Q: The target is the bacterial molybdopterin synthase sulfur carrier subunit: MRVRLRFFAALRERMGARAERSVEPGTTVGALWRALVAERPELAATRVRFAVNETYVEPSHRLADGDEVAFFPPVSGGA

The starting antibody Fv, numbered sequentially along each chain, is: VH: QVQLVQSGAEVKKPGASVKVSCKASGYTSAHAGITWVRQAPGQGLEWMGWIISGFGMTNYAQRLQGRVTMTTDTSTSTAYMELRSLRSDDTAVYYCARADLDYDDDDPDYGIPWGQGTLVTVSS VL: DIQMTQSPSSLSASVGDRVTITCRASQSVGSYLNWYQQKPGKAPKLLISAANRLQSGVPSRFSGSGSGTDFTLTISSLQPDDFATYYCQQYYSDAGTFGQGTKLEIK

Backbone model:
Amino acid sequence: MRVRLRFFAALRERMGARAERSVEPGTTVGALWRALVAERPELAATRVRFAVNETYVEPSHRLADGDEVAFFPPVSGGA
Amino acid sequence: QVQLVQSGAEVKKPGASVKVSCKASGYTSAHAGITWVRQAPGQGLEWMGWIISGFGMTNYAQRLQGRVTMTTDTSTSTAYMELRSLRSDDTAVYYCARADLDYDDDDPDYGIPWGQGTLVTVSS
Amino acid sequence: DIQMTQSPSSLSASVGDRVTITCRASQSVGSYLNWYQQKPGKAPKLLISAANRLQSGVPSRFSGSGSGTDFTLTISSLQPDDFATYYCQQYYSDAGTFGQGTKLEIK
Repeated sequence: MRVRLRFFAALRERMGARAERSVEPGTTVGALWRALVAERPELAATRVRFAVNETYVEPSHRLADGDEVAFFPPVSGGA
Repeated sequence: QVQLVQSGAEVKKPGASVKVSCKASGYTSAHAGITWVRQAPGQGLEWMGWIISGFGMTNYAQRLQGRVTMTTDTSTSTAYMELRSLRSDDTAVYYCARADLDYDDDDPDYGIPWGQGTLVTVSS
Repeated sequence: DIQMTQSPSSLSASVGDRVTITCRASQSVGSYLNWYQQKPGKAPKLLISAANRLQSGVPSRFSGSGSGTDFTLTISSLQPDDFATYYCQQYYSDAGTFGQGTKLEIK
């Protein structure tokens, strides 16, 4: 299945603003993030929040085909 | 150069509610983190919570859970914080701060603007 | 919530002094640590983000160091404009908690 990725704040510089990715059915958003970290180990210390289709989700949230997944690193200022 | 202007001071009785506004002017992005912080007289800064504009994502301080609601109106670049069931120990200056999420926060010109503060006095 | 403890709670110093303020987190926050300056009647001002990243327009006499649980704000040569209250804030967790503050006064 395919998902669209969006990266915010400091992640935009490292990952680009947008990307697309194929994932196995049943993949969680947390597992997707871990796969991205495996490709880019420098992300291992990065805390991240997730949204799917503009809704906040926990890392255990299961992705569906065509989902838009947003990644929000911690930002200065506490957001 | 974003500027945040908050609504004016308010005097409330215990049990009432207050809704403070925080309007951004200048260039604004579609996605921002808005953090609310309060400071009781002579006391330190207390984190209240945040909202992500454009996504409706919120997180509130545990001790305020159930009494606070944070919202945004993206068409006016305005954030709101409503605190209900006011008590005398809610007397404080309330601040908003805005982090632009569409901008790289590693940029040395990136800033985190704060509002001027809103005094809320709760007294009988 | 992650608790942030500042030391000292207050400090008297003279112009020209080197001043060090510390902040300890109850658990690791990596480098997700801000330092703020606040003067009476004013909003807090961000001085340093990401533990050591000096914000634009902040004088170079300010510096930050540390990672994990132990962080330091240093003012290398104190100026009259630096008498204020200083706060640390972690933003590692979803709750962006502050230290209790350090008041820096004229000796």

All structures and binding effects here are model predictions, and experiments could show otherwise.

In CDR-H3, VH L101 lies against target F8, F72 and V75 and hydrogen-bonds backbone to backbone with A9. Characterise the binding outcome of VH L101K.

A: Predicted binding is greatly impaired, with no reliable pose. This hydrophobic patch probably cannot accommodate a charge.

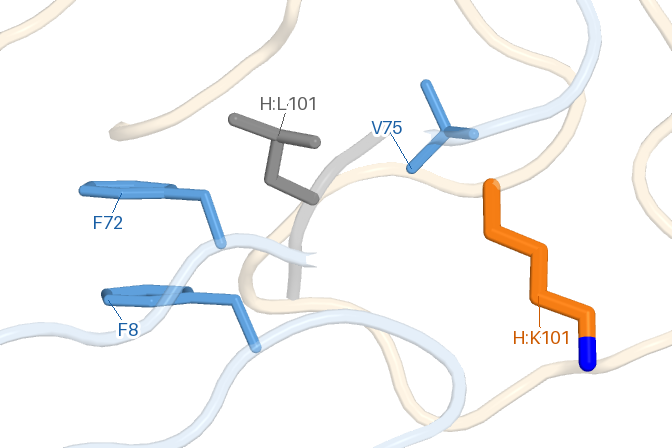
VH L101K overlaid on the earlier pose near target F8, F72 and V75, with the old side chain gray, the new orange and target residues blue. Only one of the repeated predictions is pictured each time, with dashes for its possible hydrogen bonds; the text counts only contacts that most of the models share.

Q: In CDR-H2, VH I52 grazes target F72 and A79, and VH G54 grazes E54. VL Y32, in CDR-L1, contacts R47 and P74. Would VH I52L + VH G54L + VL Y32N make the complex more or less stable?

A: Less stable, in the prediction. No dependable pose emerges, so the cause is unresolved.

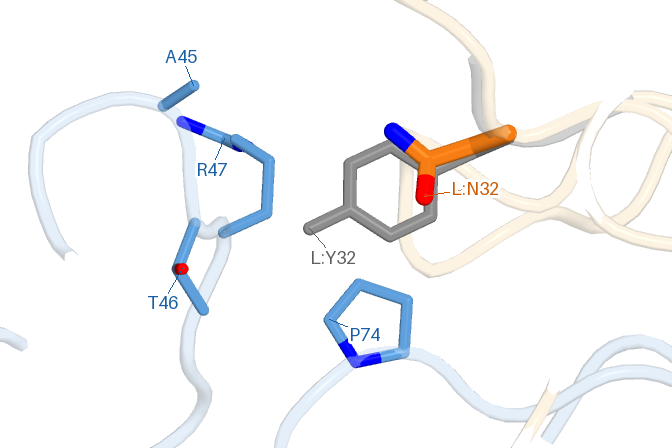
VL Y32N overlaid on the earlier pose near target R47 and P74.

Q: VH G33, in CDR-H1, only brushes target A79. Does VH G33Y make this binder stickier?

A: Yes, it is predicted to be stickier. The tyrosine hydrogen-bonds to target R49 and rests against V75 and G78, probably filling space that glycine left empty. This becomes the running best.

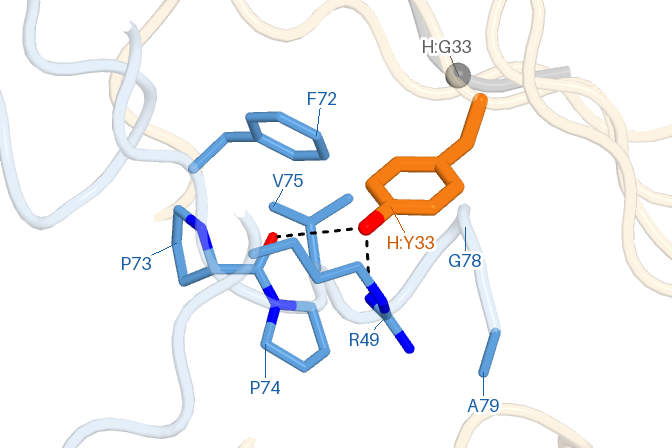
VH G33Y with target R49, V75 and G78.

Q: In CDR-H3, VH L101 contacts target F8 and F72, VH D102 bonds to R12 through its backbone, and VH D104 sits against the like-charged E13. Consider VH L101R + D102E + D104I. Does it raise, lower or preserve binding?

A: It sharply lowers predicted binding, leaving the pose uncertain. A charge at 101 is again the suspect, though it is not isolated here.

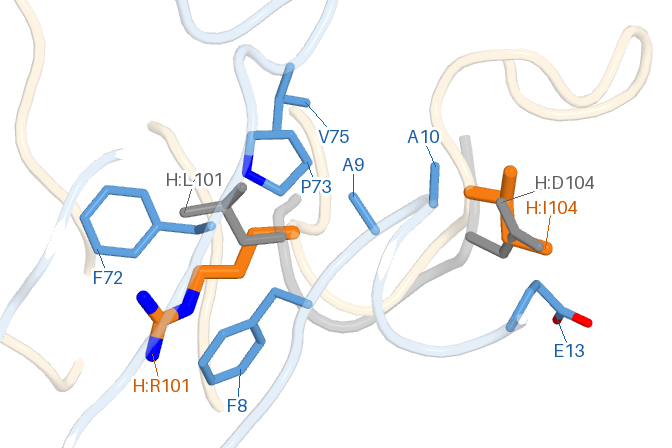
VH L101R and D104I with target F8, E13 and F72.

Q: VH F55, in CDR-H2, nestles among target F8, A51, E54, A70 and F72. VH Y103 (CDR-H3) skims A9, and VL D94 (CDR-L3) forms salt bridges with R47 and R49. Will the target be bound less tightly after VH F55L + VH Y103K + VL D94S?

A: Yes, less tightly, as modelled. Leucine only grazes target R6 and E54, serine loses the salt bridges, and lysine still skims A9. Either loss could be responsible.

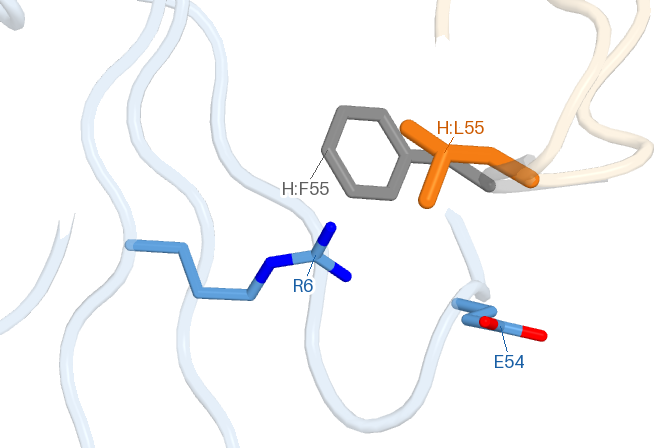
VH F55L near target R6 and E54, with the old binder overlaid on the new pose.

Q: VH Y103R alone, at that light contact with target A9: good idea or bad idea for binding?

A: Neither, really. Predicted binding holds steady. Arginine also just skims A9, so this side chain probably contributes little.

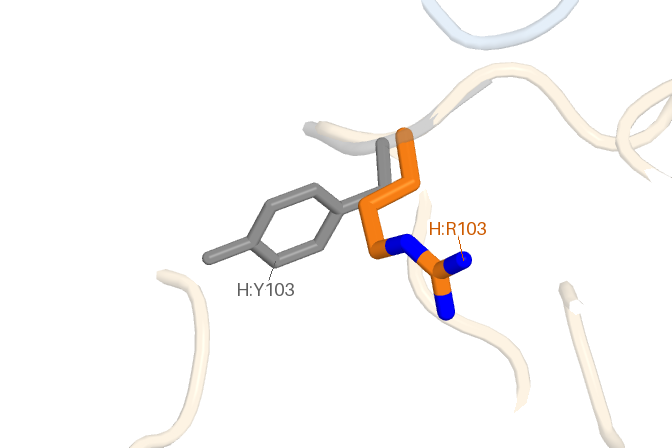
VH Y103R, with no target residue close enough to draw.

Q: VH M57 (CDR-H2) leans on target Y56, VL Y32 contacts R47 and P74, and VL Q90 (CDR-L3) brushes A79. Characterise the outcome of VH M57W + VL Y32Q + VL Q90V.

A: Predicted binding is severely impaired, without a trustworthy pose. Tryptophan may crowd the interface, but no edit can be singled out.

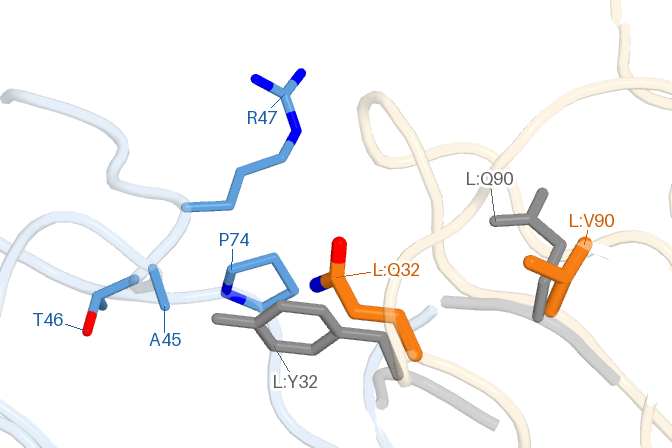
VL Y32Q and Q90V overlaid on the earlier pose near target R47 and P74.

Q: VH D102 bonds through its backbone to target R12. With VH D102E alone, is the complex more or less stable?

A: About equally stable in the model. Glutamate keeps the charge and the bond, and reaches target F8. This suggests the earlier drop with D102E came from its companion edits.

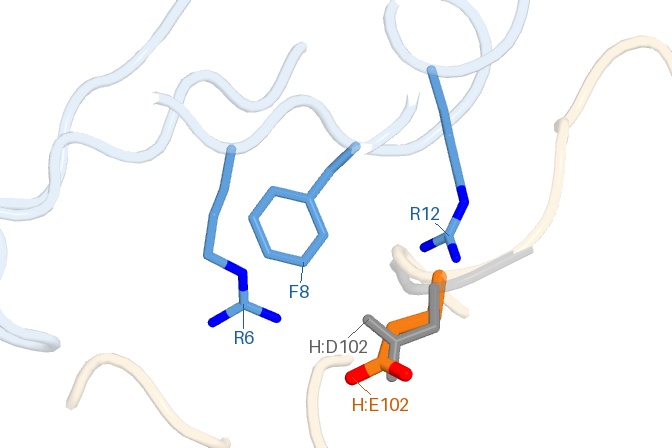
VH D102E with target R6, F8 and R12.

Q: VH I34 (CDR-H1) and VH G56 (CDR-H2) make no lasting contact, while VH Y103 skims target A9. Does VH I34V + G56S + Y103G make the binder stickier?

A: Yes, the prediction is stickier, and this mutant becomes the running best. Serine gains a backbone hydrogen bond with target E54, valine makes no steady contact, and glycine brushes A9 and A10. VH D105 now bonds to the A10 backbone. The loops may settle better, though the credit cannot be divided.

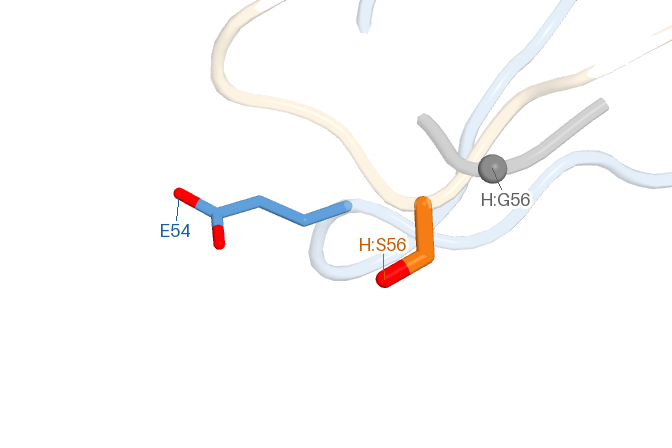
VH G56S with target E54.

Q: Besides that bond, VH D105, in CDR-H3, touches target V75. Does VH D105Q raise, lower or preserve binding?

A: It lowers predicted binding. Glutamine keeps both interactions, so its own contacts do not explain the drop. Aspartate's charge or shorter reach may matter.

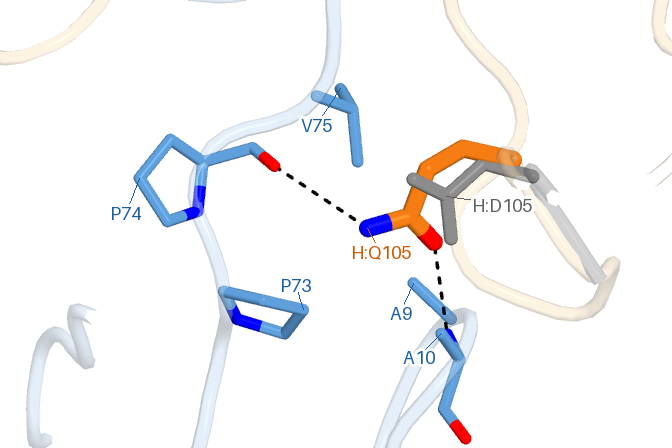
VH D105Q with target A10 and V75.

Q: VH Y33 hydrogen-bonds to target R49 and the P73 backbone. VH I112 (CDR-H3) contacts S76 and G77, and VL Y91 (CDR-L3) lies along P74, V75, S76 and A79. Is the target bound less tightly after VH Y33W + VH I112R + VL Y91L?

A: Yes, less tightly in the prediction. Tryptophan touches R49 without either hydrogen bond, arginine loses steady contact, and leucine only grazes R49 and P74. Together they probably loosen the hold on the target's tail.

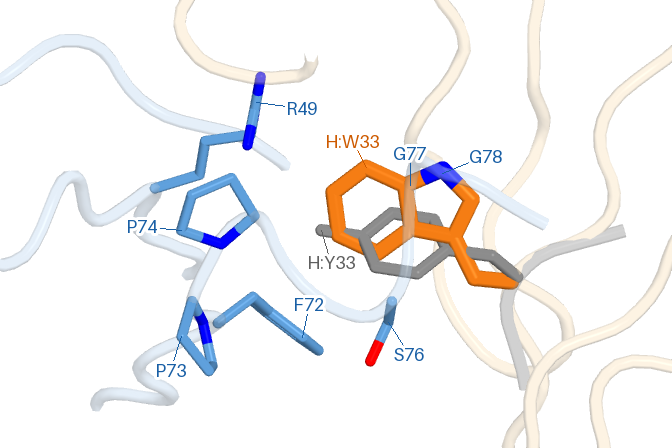
VH Y33W with target R49, P73 and G78.

Q: VH M57 contacts target Y56 and F72, VL Y91 lines the tail, and VL S93 (CDR-L3) bonds through its backbone to R49. VH M57L + VL Y91D + VL S93I: good idea or bad?

A: Predicted binding drops steeply. Leucine shifts toward target E54 and T55, isoleucine meets Y56 and E58, and aspartate bonds through its backbone to R49. Several tail contacts vanish, suggesting a poorer seating overall.

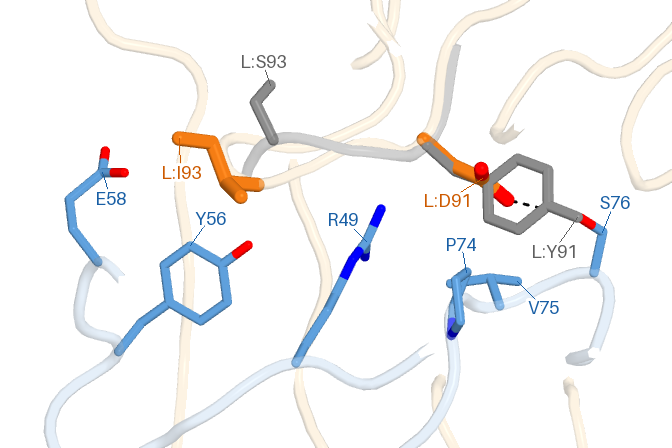
VL Y91D and S93I near target R49, Y56 and P74, with the old binder overlaid on the new pose.

Q: Back at VH D105, which contacts target A10 and V75, characterise the outcome of VH D105K.

A: Impaired binding is predicted. Lysine holds neither contact. Like glutamine, it is longer and lacks the negative charge, so a short acid seems preferred.

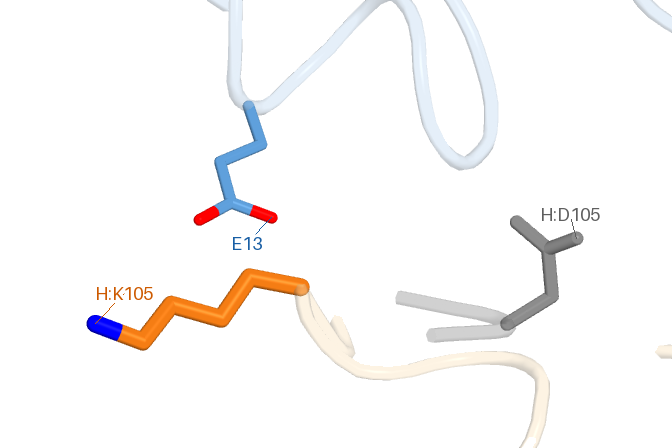
VH D105K near target E13, with the old binder overlaid on the new pose.

Q: VH Y33 bonds to target R49 and P73, VH F55 occupies the F8 and F72 patch, and VH D104 touches E13. Would VH Y33F + F55A + D104P leave the complex more or less stable?

A: Much less stable, by prediction. Phenylalanine stays against the tail but lacks the hydrogen-bonding hydroxyl. Alanine keeps only E54, proline hardly reaches E13, and VH L101 loses its bond to A9. These losses probably compound.

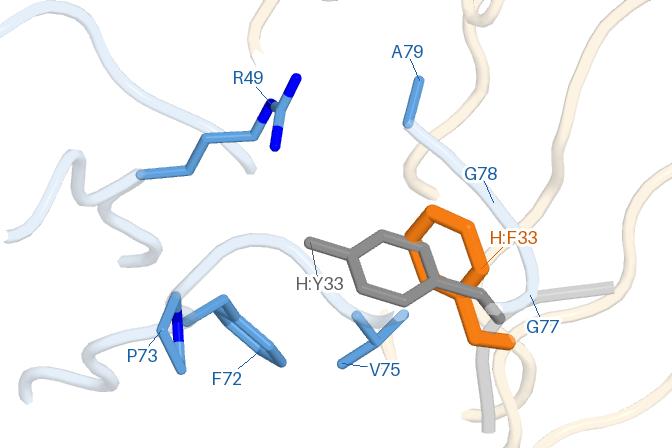
VH Y33F with target R49, P73 and V75.

Q: In CDR-H3, VH D106 grazes target A10 and R14, and VH Y110 grazes V75. VL S93 bonds to R49. Does VH D106Y + VH Y110H + VL S93A make the binder stickier?

A: No, it is modelled as less sticky. Tyrosine meets A10, histidine has no steady contact, and alanine keeps the backbone bond. VH L101 slips off target F72, hinting at a disturbed loop.

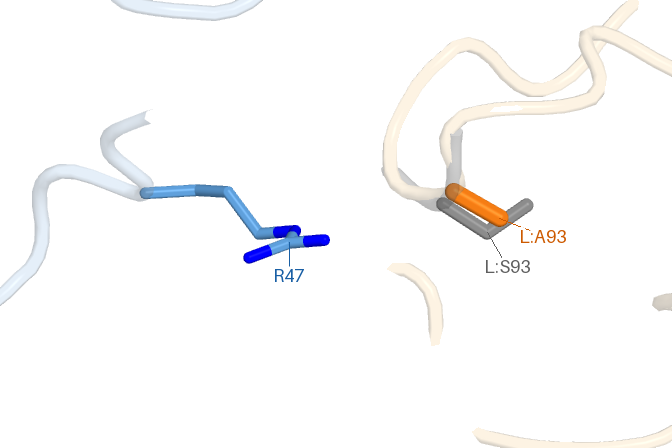
VL S93A with target R47.

Q: VH G111 (CDR-H3) has no lasting contact. In CDR-L3, VL S93 bonds to target R49 and VL A95 brushes A79. Does VH G111K + VL S93T + VL A95P raise, lower or preserve binding?

A: It raises predicted binding, giving a new running best. Threonine merely grazes R47, and the other two make no steady contact, so the benefit looks indirect, perhaps from stiffer loops. VH W50, M57 and A99 gain contacts with target Y56, A51 and V75, respectively.

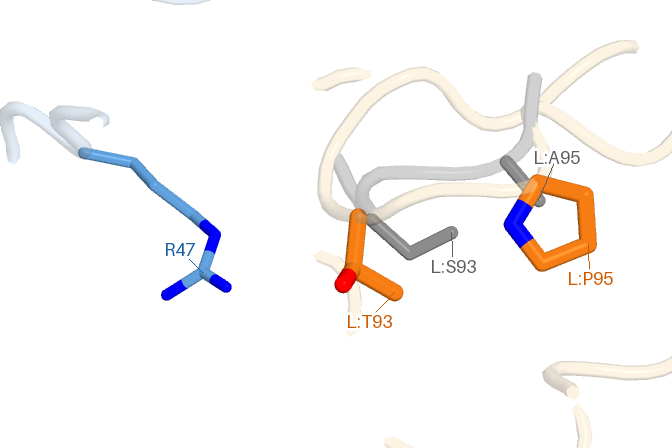
VL S93T and A95P with target R47.

Q: VL Y32 contacts target R47 and P74, VL Y91 lines the tail, and VL Y92 (CDR-L3) lies against R47. Is the target bound less tightly after VL Y32T + Y91R + Y92T?

A: No, about equally tightly in the model. VL T32 loses contact, while VL T92 keeps a backbone bond to R47. VL R91 bonds to the A79 backbone despite lying near the like-charged R49. New VH contacts with the tail may compensate. The running best stays.

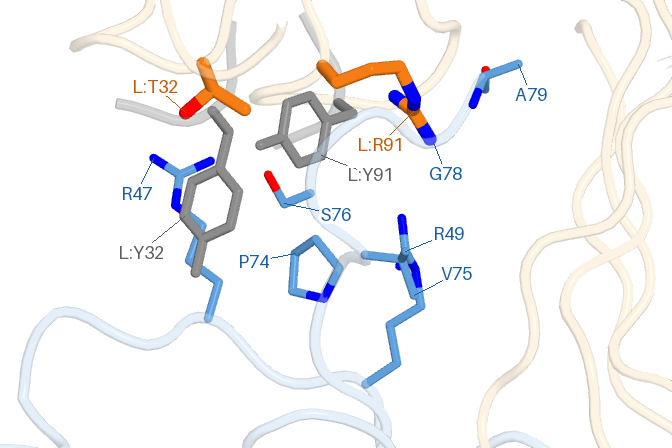
VL Y91R and Y32T with target R47, R49 and A79.

Q: Which design is best overall?

A: The one carrying VH G33Y + I34V + G56S + Y103G + G111K and VL S93T + A95P. It has a confident modelled interface and far better predicted binding than the start: VH: QVQLVQSGAEVKKPGASVKVSCKASGYTSAHAYVTWVRQAPGQGLEWMGWIISGFSMTNYAQRLQGRVTMTTDTSTSTAYMELRSLRSDDTAVYYCARADLDGDDDDPDYKIPWGQGTLVTVSS VL: DIQMTQSPSSLSASVGDRVTITCRASQSVGSYLNWYQQKPGKAPKLLISAANRLQSGVPSRFSGSGSGTDFTLTISSLQPDDFATYYCQQYYTDPGTFGQGTKLEIK

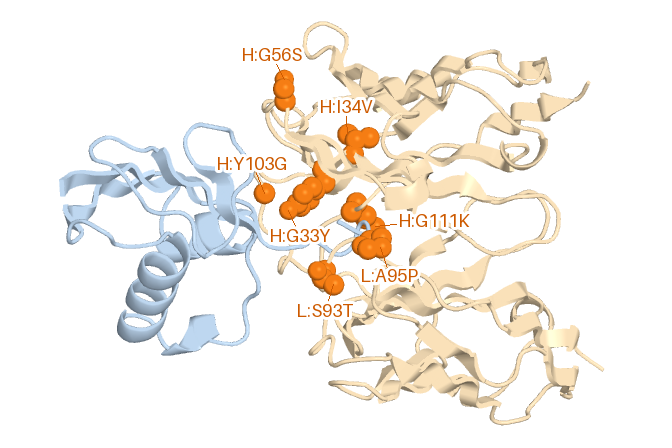
The final complex, with the target pale blue, the binder pale orange and changed side chains as orange spheres.

Q: What does this target want from a binder?

A: The predictions favor hydrophobic side chains against target F8 and F72: leucine at VH 101 and, judging from combined edits, phenylalanine at VH 55. They favor tyrosine at VH 33, whose ring meets the tail while its hydroxyl can bond to R49 and the P73 backbone. A short acid suits VH 105, either acid serves at VH 102 near target R12, and VL D94 pairs with R49.

VH 103 looks tolerant, and the three VL tyrosines can be replaced together, although other mutants changing VL 32 or 91 fare worse. The predictions argue against positive charge at VH 101, longer non-acidic residues at VH 105, and combinations that strip contacts from the hydrophobic patch or the tail.